# Mutations in a nanobody against a methyltransferase DNA-binding domain protein

The target was the methylated-DNA-[protein]-cysteine S-methyltransferase DNA binding domain-containing protein from Actinomycetes.

Target sequence: MTSLEQPPDSAPGRDPAGFGGLVAAVVRAIPAGRVLSYGDIAELLERGGPRQVAAVMAAGAPGTAGWPWWRVVRADGSLPERLRPAALAEYRAEGTPLRAAADRPDMRRARWTPDAGELGELDRLHAALSVRRDPMDA

Starting nanobody, numbered sequentially like the target: QVQLQESGGGLVQAGGSLRLSCAASAADFYKLRVGWYRQAPGKERAAAAAASSFGRTKAADSVKGRFTISRDNAKNTVYLQMNSLKPEDTAVYYCAASRQYNLEPDYWGQGTQVTVSS

Computed backbone of the complex, before any changes:
């Protein structure tokens, strides 16, 4: 029994201005029927990498209200085996394009490509915290 | 697995325009960050413009406002529209690509010469 266990410090709702909060904002913006990989989120944020994004997703485990956790997947569209049945139910409900085997999203078709307005909104969310350097910014 | 081939280079007068194209042979072109680099004789290769896998674009300060990168994922093609060209833009221009969020290119084209005469 771990009745004295404290919640993880990296939970999305506990640090909205930090990296966890930025990841949560992107995740909540993913439209129904679309997905992003961990690497996609890191690229949109221009911060961190897929492992850091995965850590935020793990801290905000399924069951957090309003969190569309199934819309964030590995690069090949997969999720941990224990989550797959619940995720597949959500994909079917949302019309997410699936691979022929119907076991995971077809990333070529299901990947969210934000439009210019959506990209602008995401840029506004993390302009002050974007510390990752692109060769063009040198 | 990724092959890049540039075209459209040549000789142009100062103040003129030129459009470079880069044909990519890649299974998942849409996932790649793409860009244009240039190298003048005796100089280090330097970034000129880049486009993320989501279509976000950036340009080096030296070419900002004059060069525009674009991409057509349906045609696996990257473009560089170069306007208001100057003699200092004379260089071999390389198409480059990298995996997502990587800042350094993983793949390079052979280059195409651009010469801007005064």

Every structure and every effect on binding described here was computed, and none was measured.

1. We begin with D28S+F54Y, with the starting nanobody as the reference. In CDR1, D28 formed a salt bridge with target R108, while F54 in CDR2 nestled among target L36, D40, E43, L44, R111 and P114. The pair was predicted to make the nanobody bind much worse. No dependable binding geometry emerged. Losing a charge pair or pushing a hydroxyl into a partly hydrophobic pocket could each have been responsible.

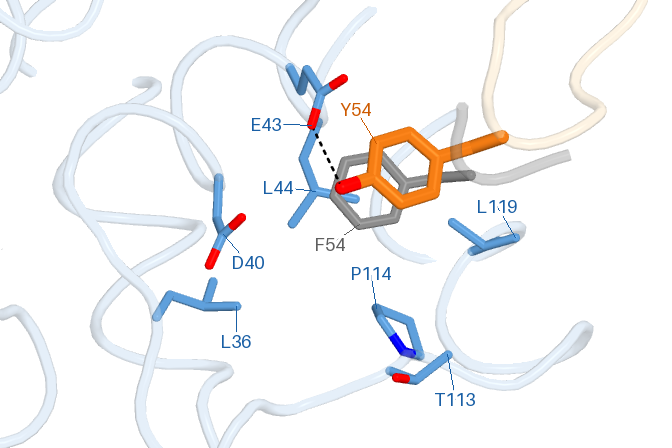
F54Y is shown beside target L36, E43, L44 and P114, with the old side chain gray, the new one orange and target residues blue. In every panel, a dashed line is a polar contact in that particular model; a bond that most other predictions lack is treated as absent in the text.

2. Next came S53R+F54Y+Y101G. The binder's S53 hydrogen-bonded to target E43 and R111 through both backbone and side chain, F54 filled the pocket next door, and Y101 in CDR3 lay against target G39, E43 and P50. In the model, this combination hurt binding badly. The complex could not be placed reliably, and with three contact residues altered, the blame could not be divided.

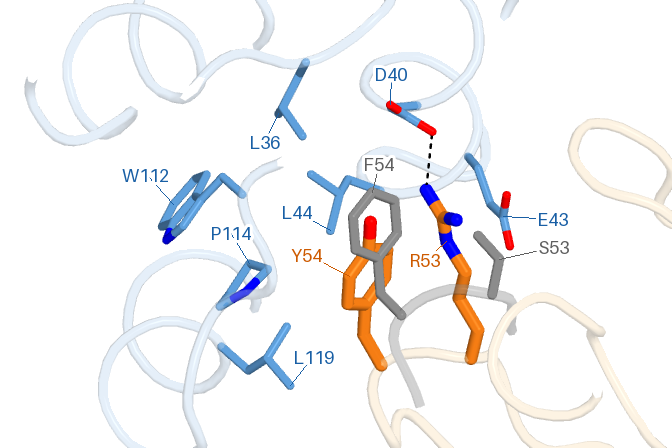
F54Y and S53R are shown with target L36, D40, E43 and L44.

3. Y30F removed just a hydroxyl from a CDR1 ring that rested against target R108 and R111. The short version was that binding likely got worse. The model offered no trustworthy arrangement to inspect. Phenylalanine kept the ring, so I would infer that some polar character was useful beside those arginines.

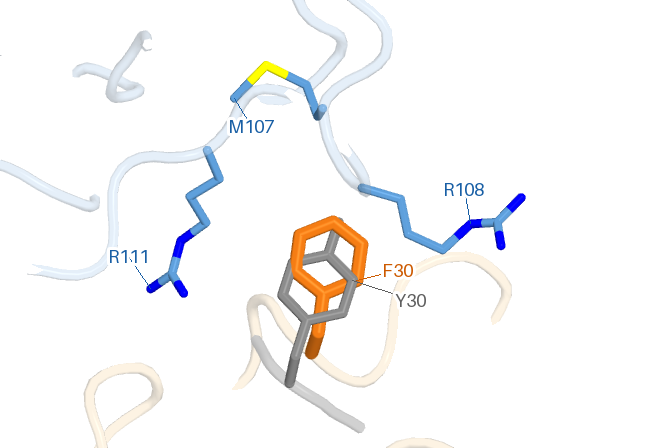
Y30F is shown with target M107, R108 and R111.

4. A27W+D28Q changed two CDR1 neighbors that both reached target R108, A27 through a backbone hydrogen bond and D28 through its salt bridge. These mutations made the nanobody a worse binder in the prediction. Neither new residue kept a consistent contact with the target. Glutamine could not supply the negative charge, and the bulky tryptophan may have displaced the loop.

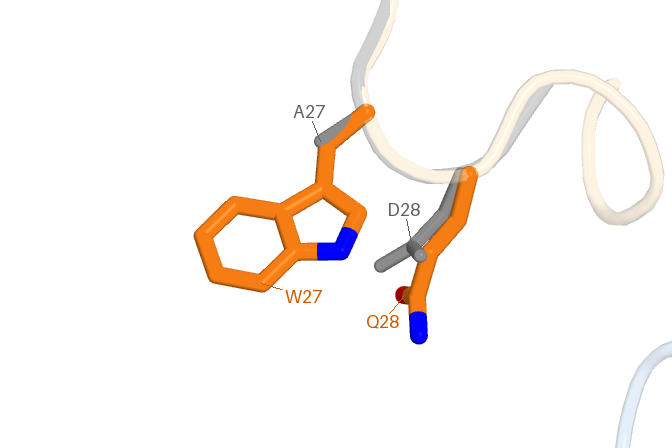
A27W and D28Q are shown with the old binder laid onto the new pose and no target residue near enough to draw.

5. In S52R+E104V, the binder's S52 in CDR2 had only grazed target E43, and E104 in CDR3 had no regular partner. When binding was computed, the pair hurt it severely. No credible complex formed. An arginine near a glutamate might sound attractive, but it may have been too long for this spot beside the binder's S53 and F54. The old contacts did little to explain the loss.

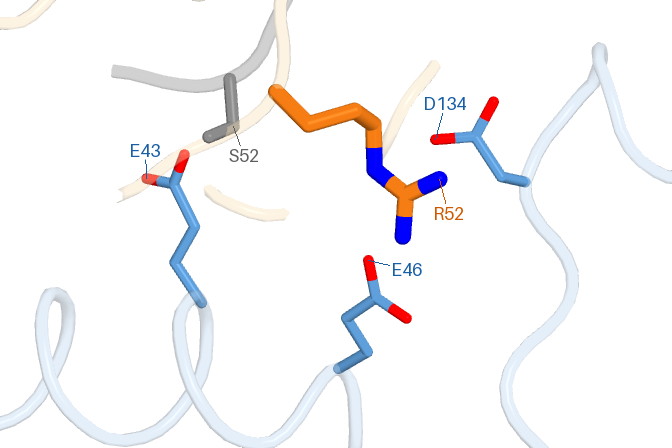
S52R is shown with target E43, E46 and D134, the mutant laid onto the earlier design's pose.

6. Y30W+K31R took us back to CDR1, where Y30 leaned on target R108 and R111 and K31 just brushed target A75. The verdict was likely better binding, and this mutant became the reference. W30 kept both arginine contacts and extended to target M107. R31 lay against target A75 and hydrogen-bonded to its backbone, although the binder's Y101 lost touch with target E43. The indole's broader face and polar NH plausibly suited the methionine and arginines, while R31 offered more ways to donate a hydrogen bond. Either mutation could have supplied the gain.

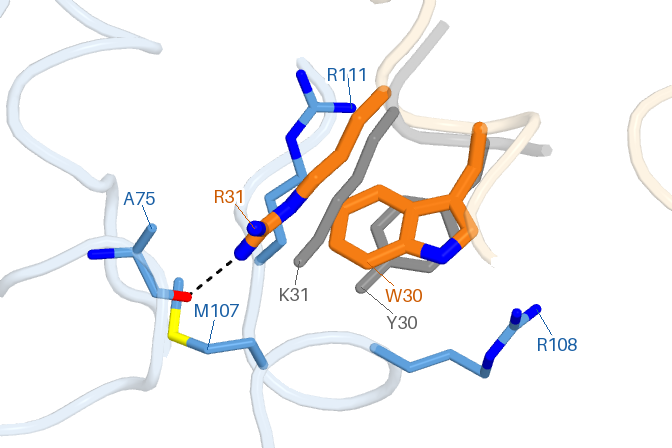
Y30W and K31R are shown with target A75, M107, R108 and R111.

7. S53N+F54Y altered the CDR2 serine that bonded to target E43 and R111, together with the ring seated by target L36, L44 and P114. The nanobody was predicted to bind far worse, and the model could not settle on a placement. Both side chains had grown, which suggested that this part of the interface had little room to spare.

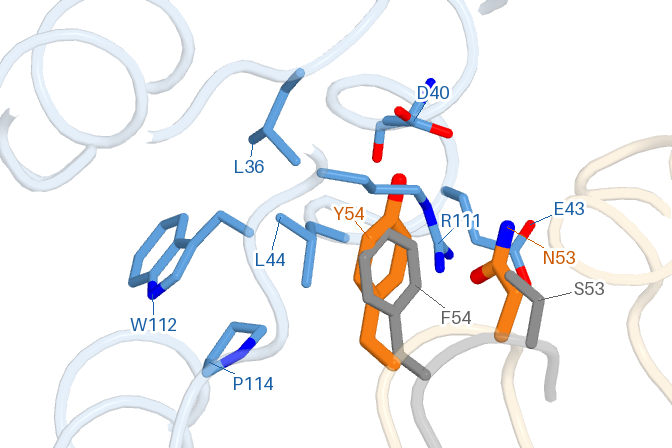
F54Y and S53N are shown with target L36, E43, L44, R111 and P114.

8. L103S replaced a CDR3 leucine that had no lasting contact with the target. By the calculation it helped binding greatly, and it was carried into the reference. The backbone of S103 hydrogen-bonded to target T2, and the whole nanobody shifted. Its R33 gained a salt bridge with target E43, and framework Y37 met target M1, hydrogen-bonding to that residue's backbone. Meanwhile, the binder's Q100 gave up its bonds to target D40 and E43. The serine side chain had no evident partner, so the benefit probably came from shedding bulk and letting the nanobody settle against the target's N-terminus.

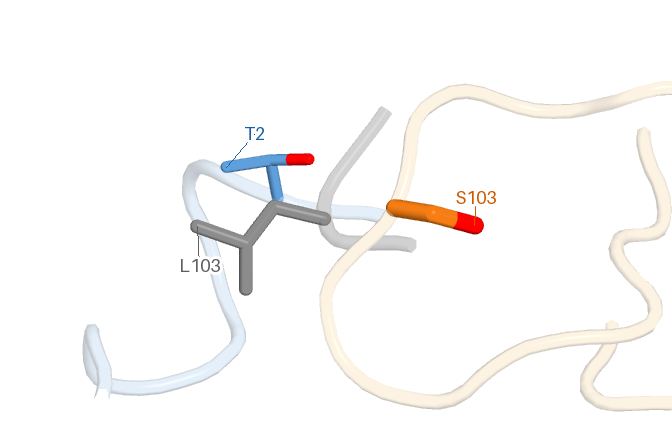
L103S is shown with target T2.

9. V34L+S52D+N102G touched all three CDRs. V34 was in marginal contact with target M1, as was S52 with target E43. N102 bonded through its backbone to target E5, and it also lay against target Q6 and bonded to that residue's backbone. In brief, better binding was expected, and all three mutations joined the reference. L34 stayed marginal, G102 kept only the bond to target E5, and D52 pressed against target E43 despite their like charges. Elsewhere, the binder's A50 reached target L4, and its R56 traded a salt bridge with target D123 for a bond to the E43 backbone and contact with L119. Glycine's flexibility may have allowed a closer fit, but the mutated residues' own contacts did not explain the gain.

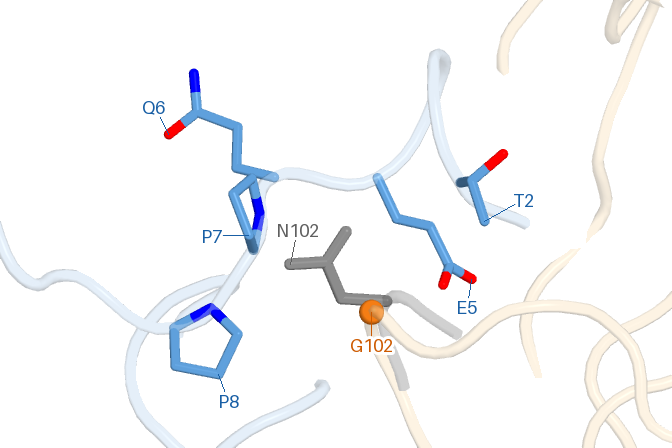
N102G is shown with target T2, E5, Q6 and P7.

10. Then came L34R+F54L+S98D. The binder's L34 and S98 both skimmed target M1, while F54 still occupied its pocket. The modelled effect was to make the nanobody bind much worse, with no reliable complex to examine. Leucine may have filled the pocket poorly. Positions 34 and 98 also usually help shape the nanobody itself, so new charges there could have disturbed its loops.

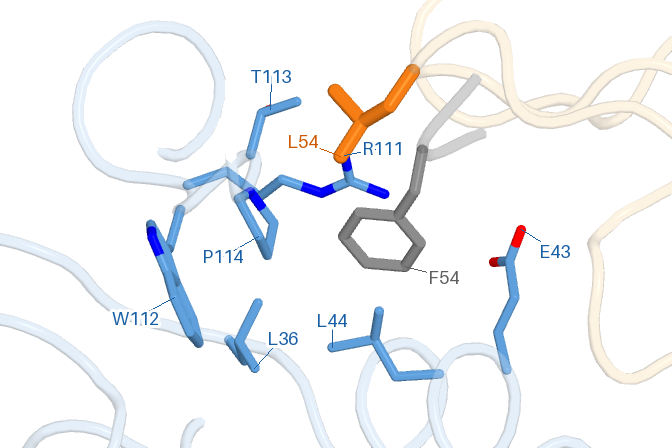
F54L is shown with target L36, E43, L44, R111 and P114, the mutant laid onto the earlier design's pose.

11. W30I replaced the CDR1 indole that spread across target M107, R108 and R111. This one mutation hurt predicted binding sharply. I30 retained only a glancing contact with target R111, and the binder's R56 came away from target L119. Hydrophobicity alone was apparently not enough, since a short, branched side chain could not offer the arginines a flat aromatic face.

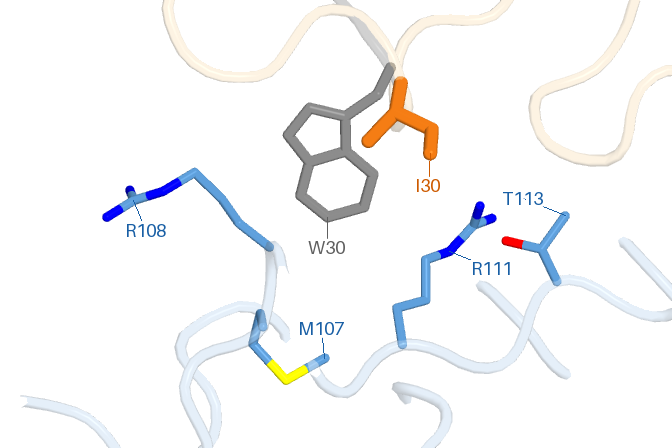
W30I is shown with target M107, R108, R111 and T113.

12. R33N changed the CDR1 arginine that lay along target E43 and formed a salt bridge with it. The upshot was likely worse binding. N33 scarcely reached the glutamate, and the nanobody moved. Its R56 gained a salt bridge with target E46, but Y37 left target M1, and A47 and A50 left target L4. The long, positive side chain had probably helped hold the orientation that made those contacts possible.

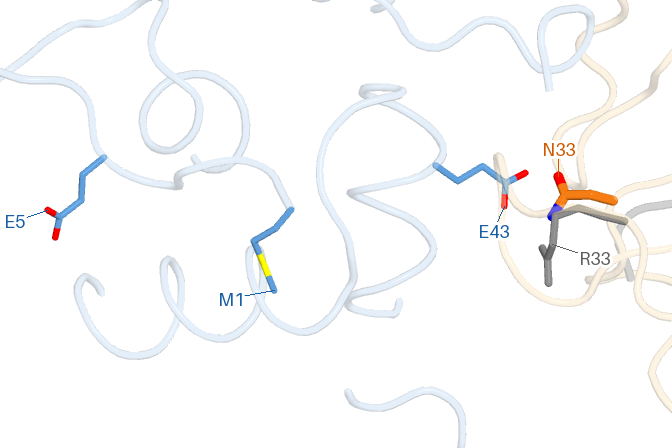
R33N is shown with target M1, E5 and E43.

13. In R31A+D52N+Q100G, the binder's R31 had bonded to the backbone of target A75, D52 had sat against target E43, and Q100 had lightly met target P50. Together, the mutations were predicted to make binding far worse. A31 and G100 had no stable partners, while N52 stayed against target E43 without the charge repulsion. The binder's S53 lost its backbone bond to target R111, and R56 let go of target L44 and the E43 backbone. New salt bridges, from binder R33 to target E5 and binder R56 to target D123, apparently could not compensate. The lost hydrogen bonds were a plausible cause, though no mutation could be singled out.

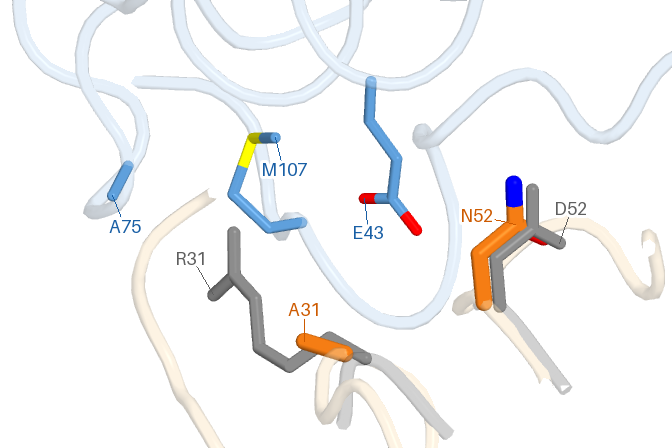
D52N and R31A are shown with target E43, A75 and M107.

14. S53Y put a tyrosine in place of the CDR2 serine that hydrogen-bonded to target E43 and R111. In the computed comparison, it hurt binding greatly. No convincing docked arrangement remained. Tyrosine also carries a hydroxyl, but on the end of a large ring, and it probably could not fit where serine had.

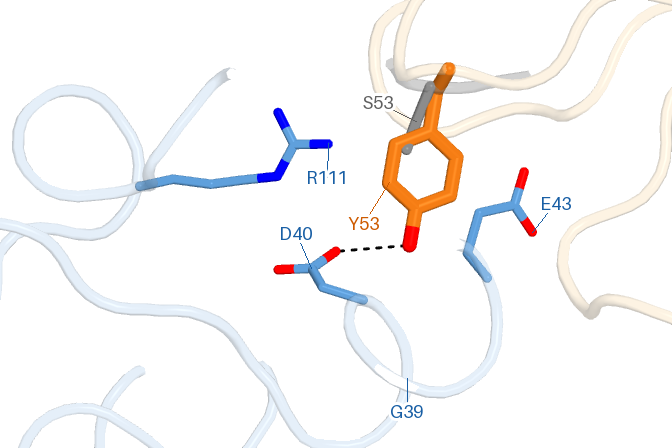
S53Y is shown with target G39, D40, E43 and R111.

15. W30Y+Y101F+G102N restored two starting residues and removed a hydroxyl in CDR3. W30 had covered target M107, R108 and R111, and the G102 backbone had bonded to target E5. Y101 had by now settled among target E5, Q6, E43 and E46, hydrogen-bonding to the backbones of Q6 and E46. The short answer was likely much worse binding. The nanobody shifted, Y30 missed target M107, and N102 made no steady connection. F101 lay against target A42, E43, E46 and R47 without hydrogen bonds. The binder's R31, Y37 and A47 also lost their holds on target A75, M1 and L4, respectively. The hydroxyl may have been pinning CDR3 in place, but either reversion could have contributed.

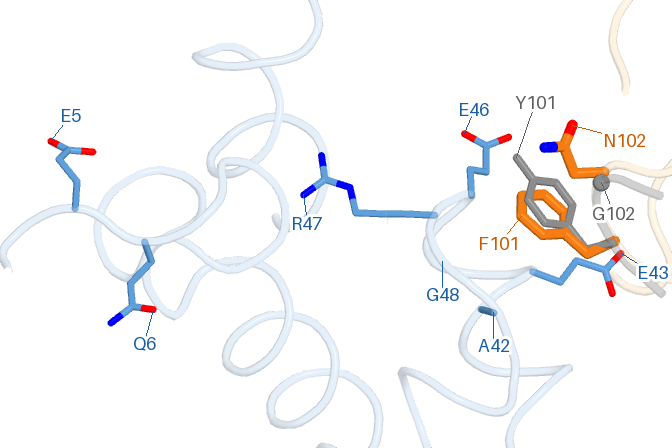
Y101F and G102N are shown with target E5, Q6, A42, E43, E46 and R47.

16. S53N, this time alone, replaced the serine whose backbone and side chain both engaged target E43 and R111. It made the nanobody bind far worse in the model. N53 kept the backbone bonds and a side-chain bond to target R111, but the side-chain bond to E43 was gone. Arginine, tyrosine and asparagine had now all appeared here in poorer mutants, suggesting that the site needed serine's small size and precisely placed hydroxyl.

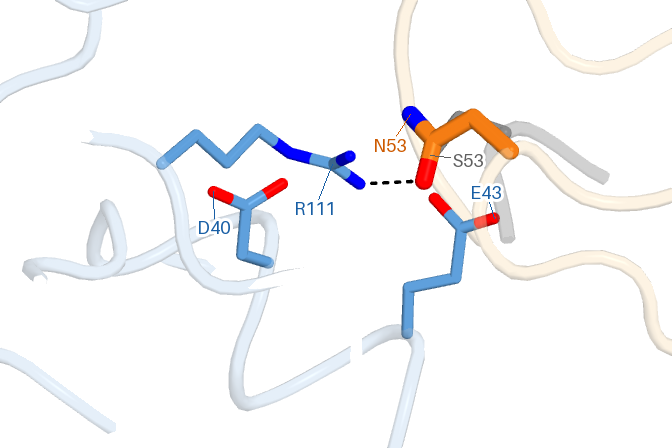
S53N is shown with target D40, E43 and R111.

17. A97G removed a methyl group at the base of CDR3, where A97 had only just reached target M1. It neither helped nor hurt predicted binding appreciably, and the reference stayed as it was. G97 had no persistent contact, so that faint touch had probably contributed little.

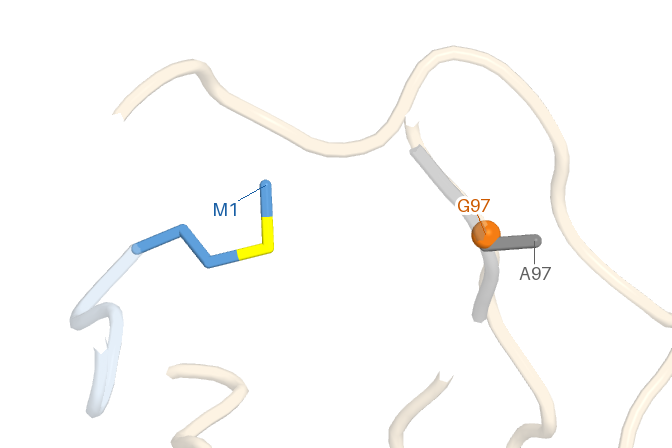
A97G is shown with target M1.

The best design overall was mutant 9, which carried Y30W+K31R+V34L+S52D+N102G+L103S. It had a well-defined modelled interface and was predicted to bind far better than the starting nanobody.

Final sequence: QVQLQESGGGLVQAGGSLRLSCAASAADFWRLRLGWYRQAPGKERAAAAAADSFGRTKAADSVKGRFTISRDNAKNTVYLQMNSLKPEDTAVYYCAASRQYGSEPDYWGQGTQVTVSS

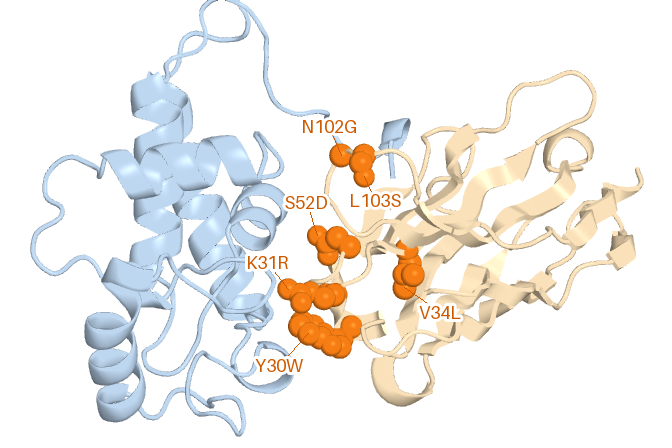
The final complex is shown with the target pale blue, the binder pale orange and side chains that differ from the start as orange spheres.

So what did this target want? The predictions favored a broad aromatic with a polar group at binder position 30, with tryptophan spanning target M107, R108 and R111. They favored serine at 53 to link target E43 and R111, and arginine at 33 to pair with E43. Phenylalanine at 54 in the L36, L44 and P114 pocket, arginine at 31 by target A75, and tyrosine at 101 by target Q6 and E46 also looked worth keeping, although none was tested alone.

The predictions also favored a small residue at binder position 103, perhaps with glycine at 102, in an orientation that brought binder Y37, A47 and A50 against target M1 and L4. They argued against enlarging position 53, putting a purely nonpolar residue at 30, or removing the charge at 33. Mutants that changed F54 or stripped the hydroxyl from Y101 also fared poorly, and extra salt bridges did not rescue designs that had lost close packing and hydrogen bonds.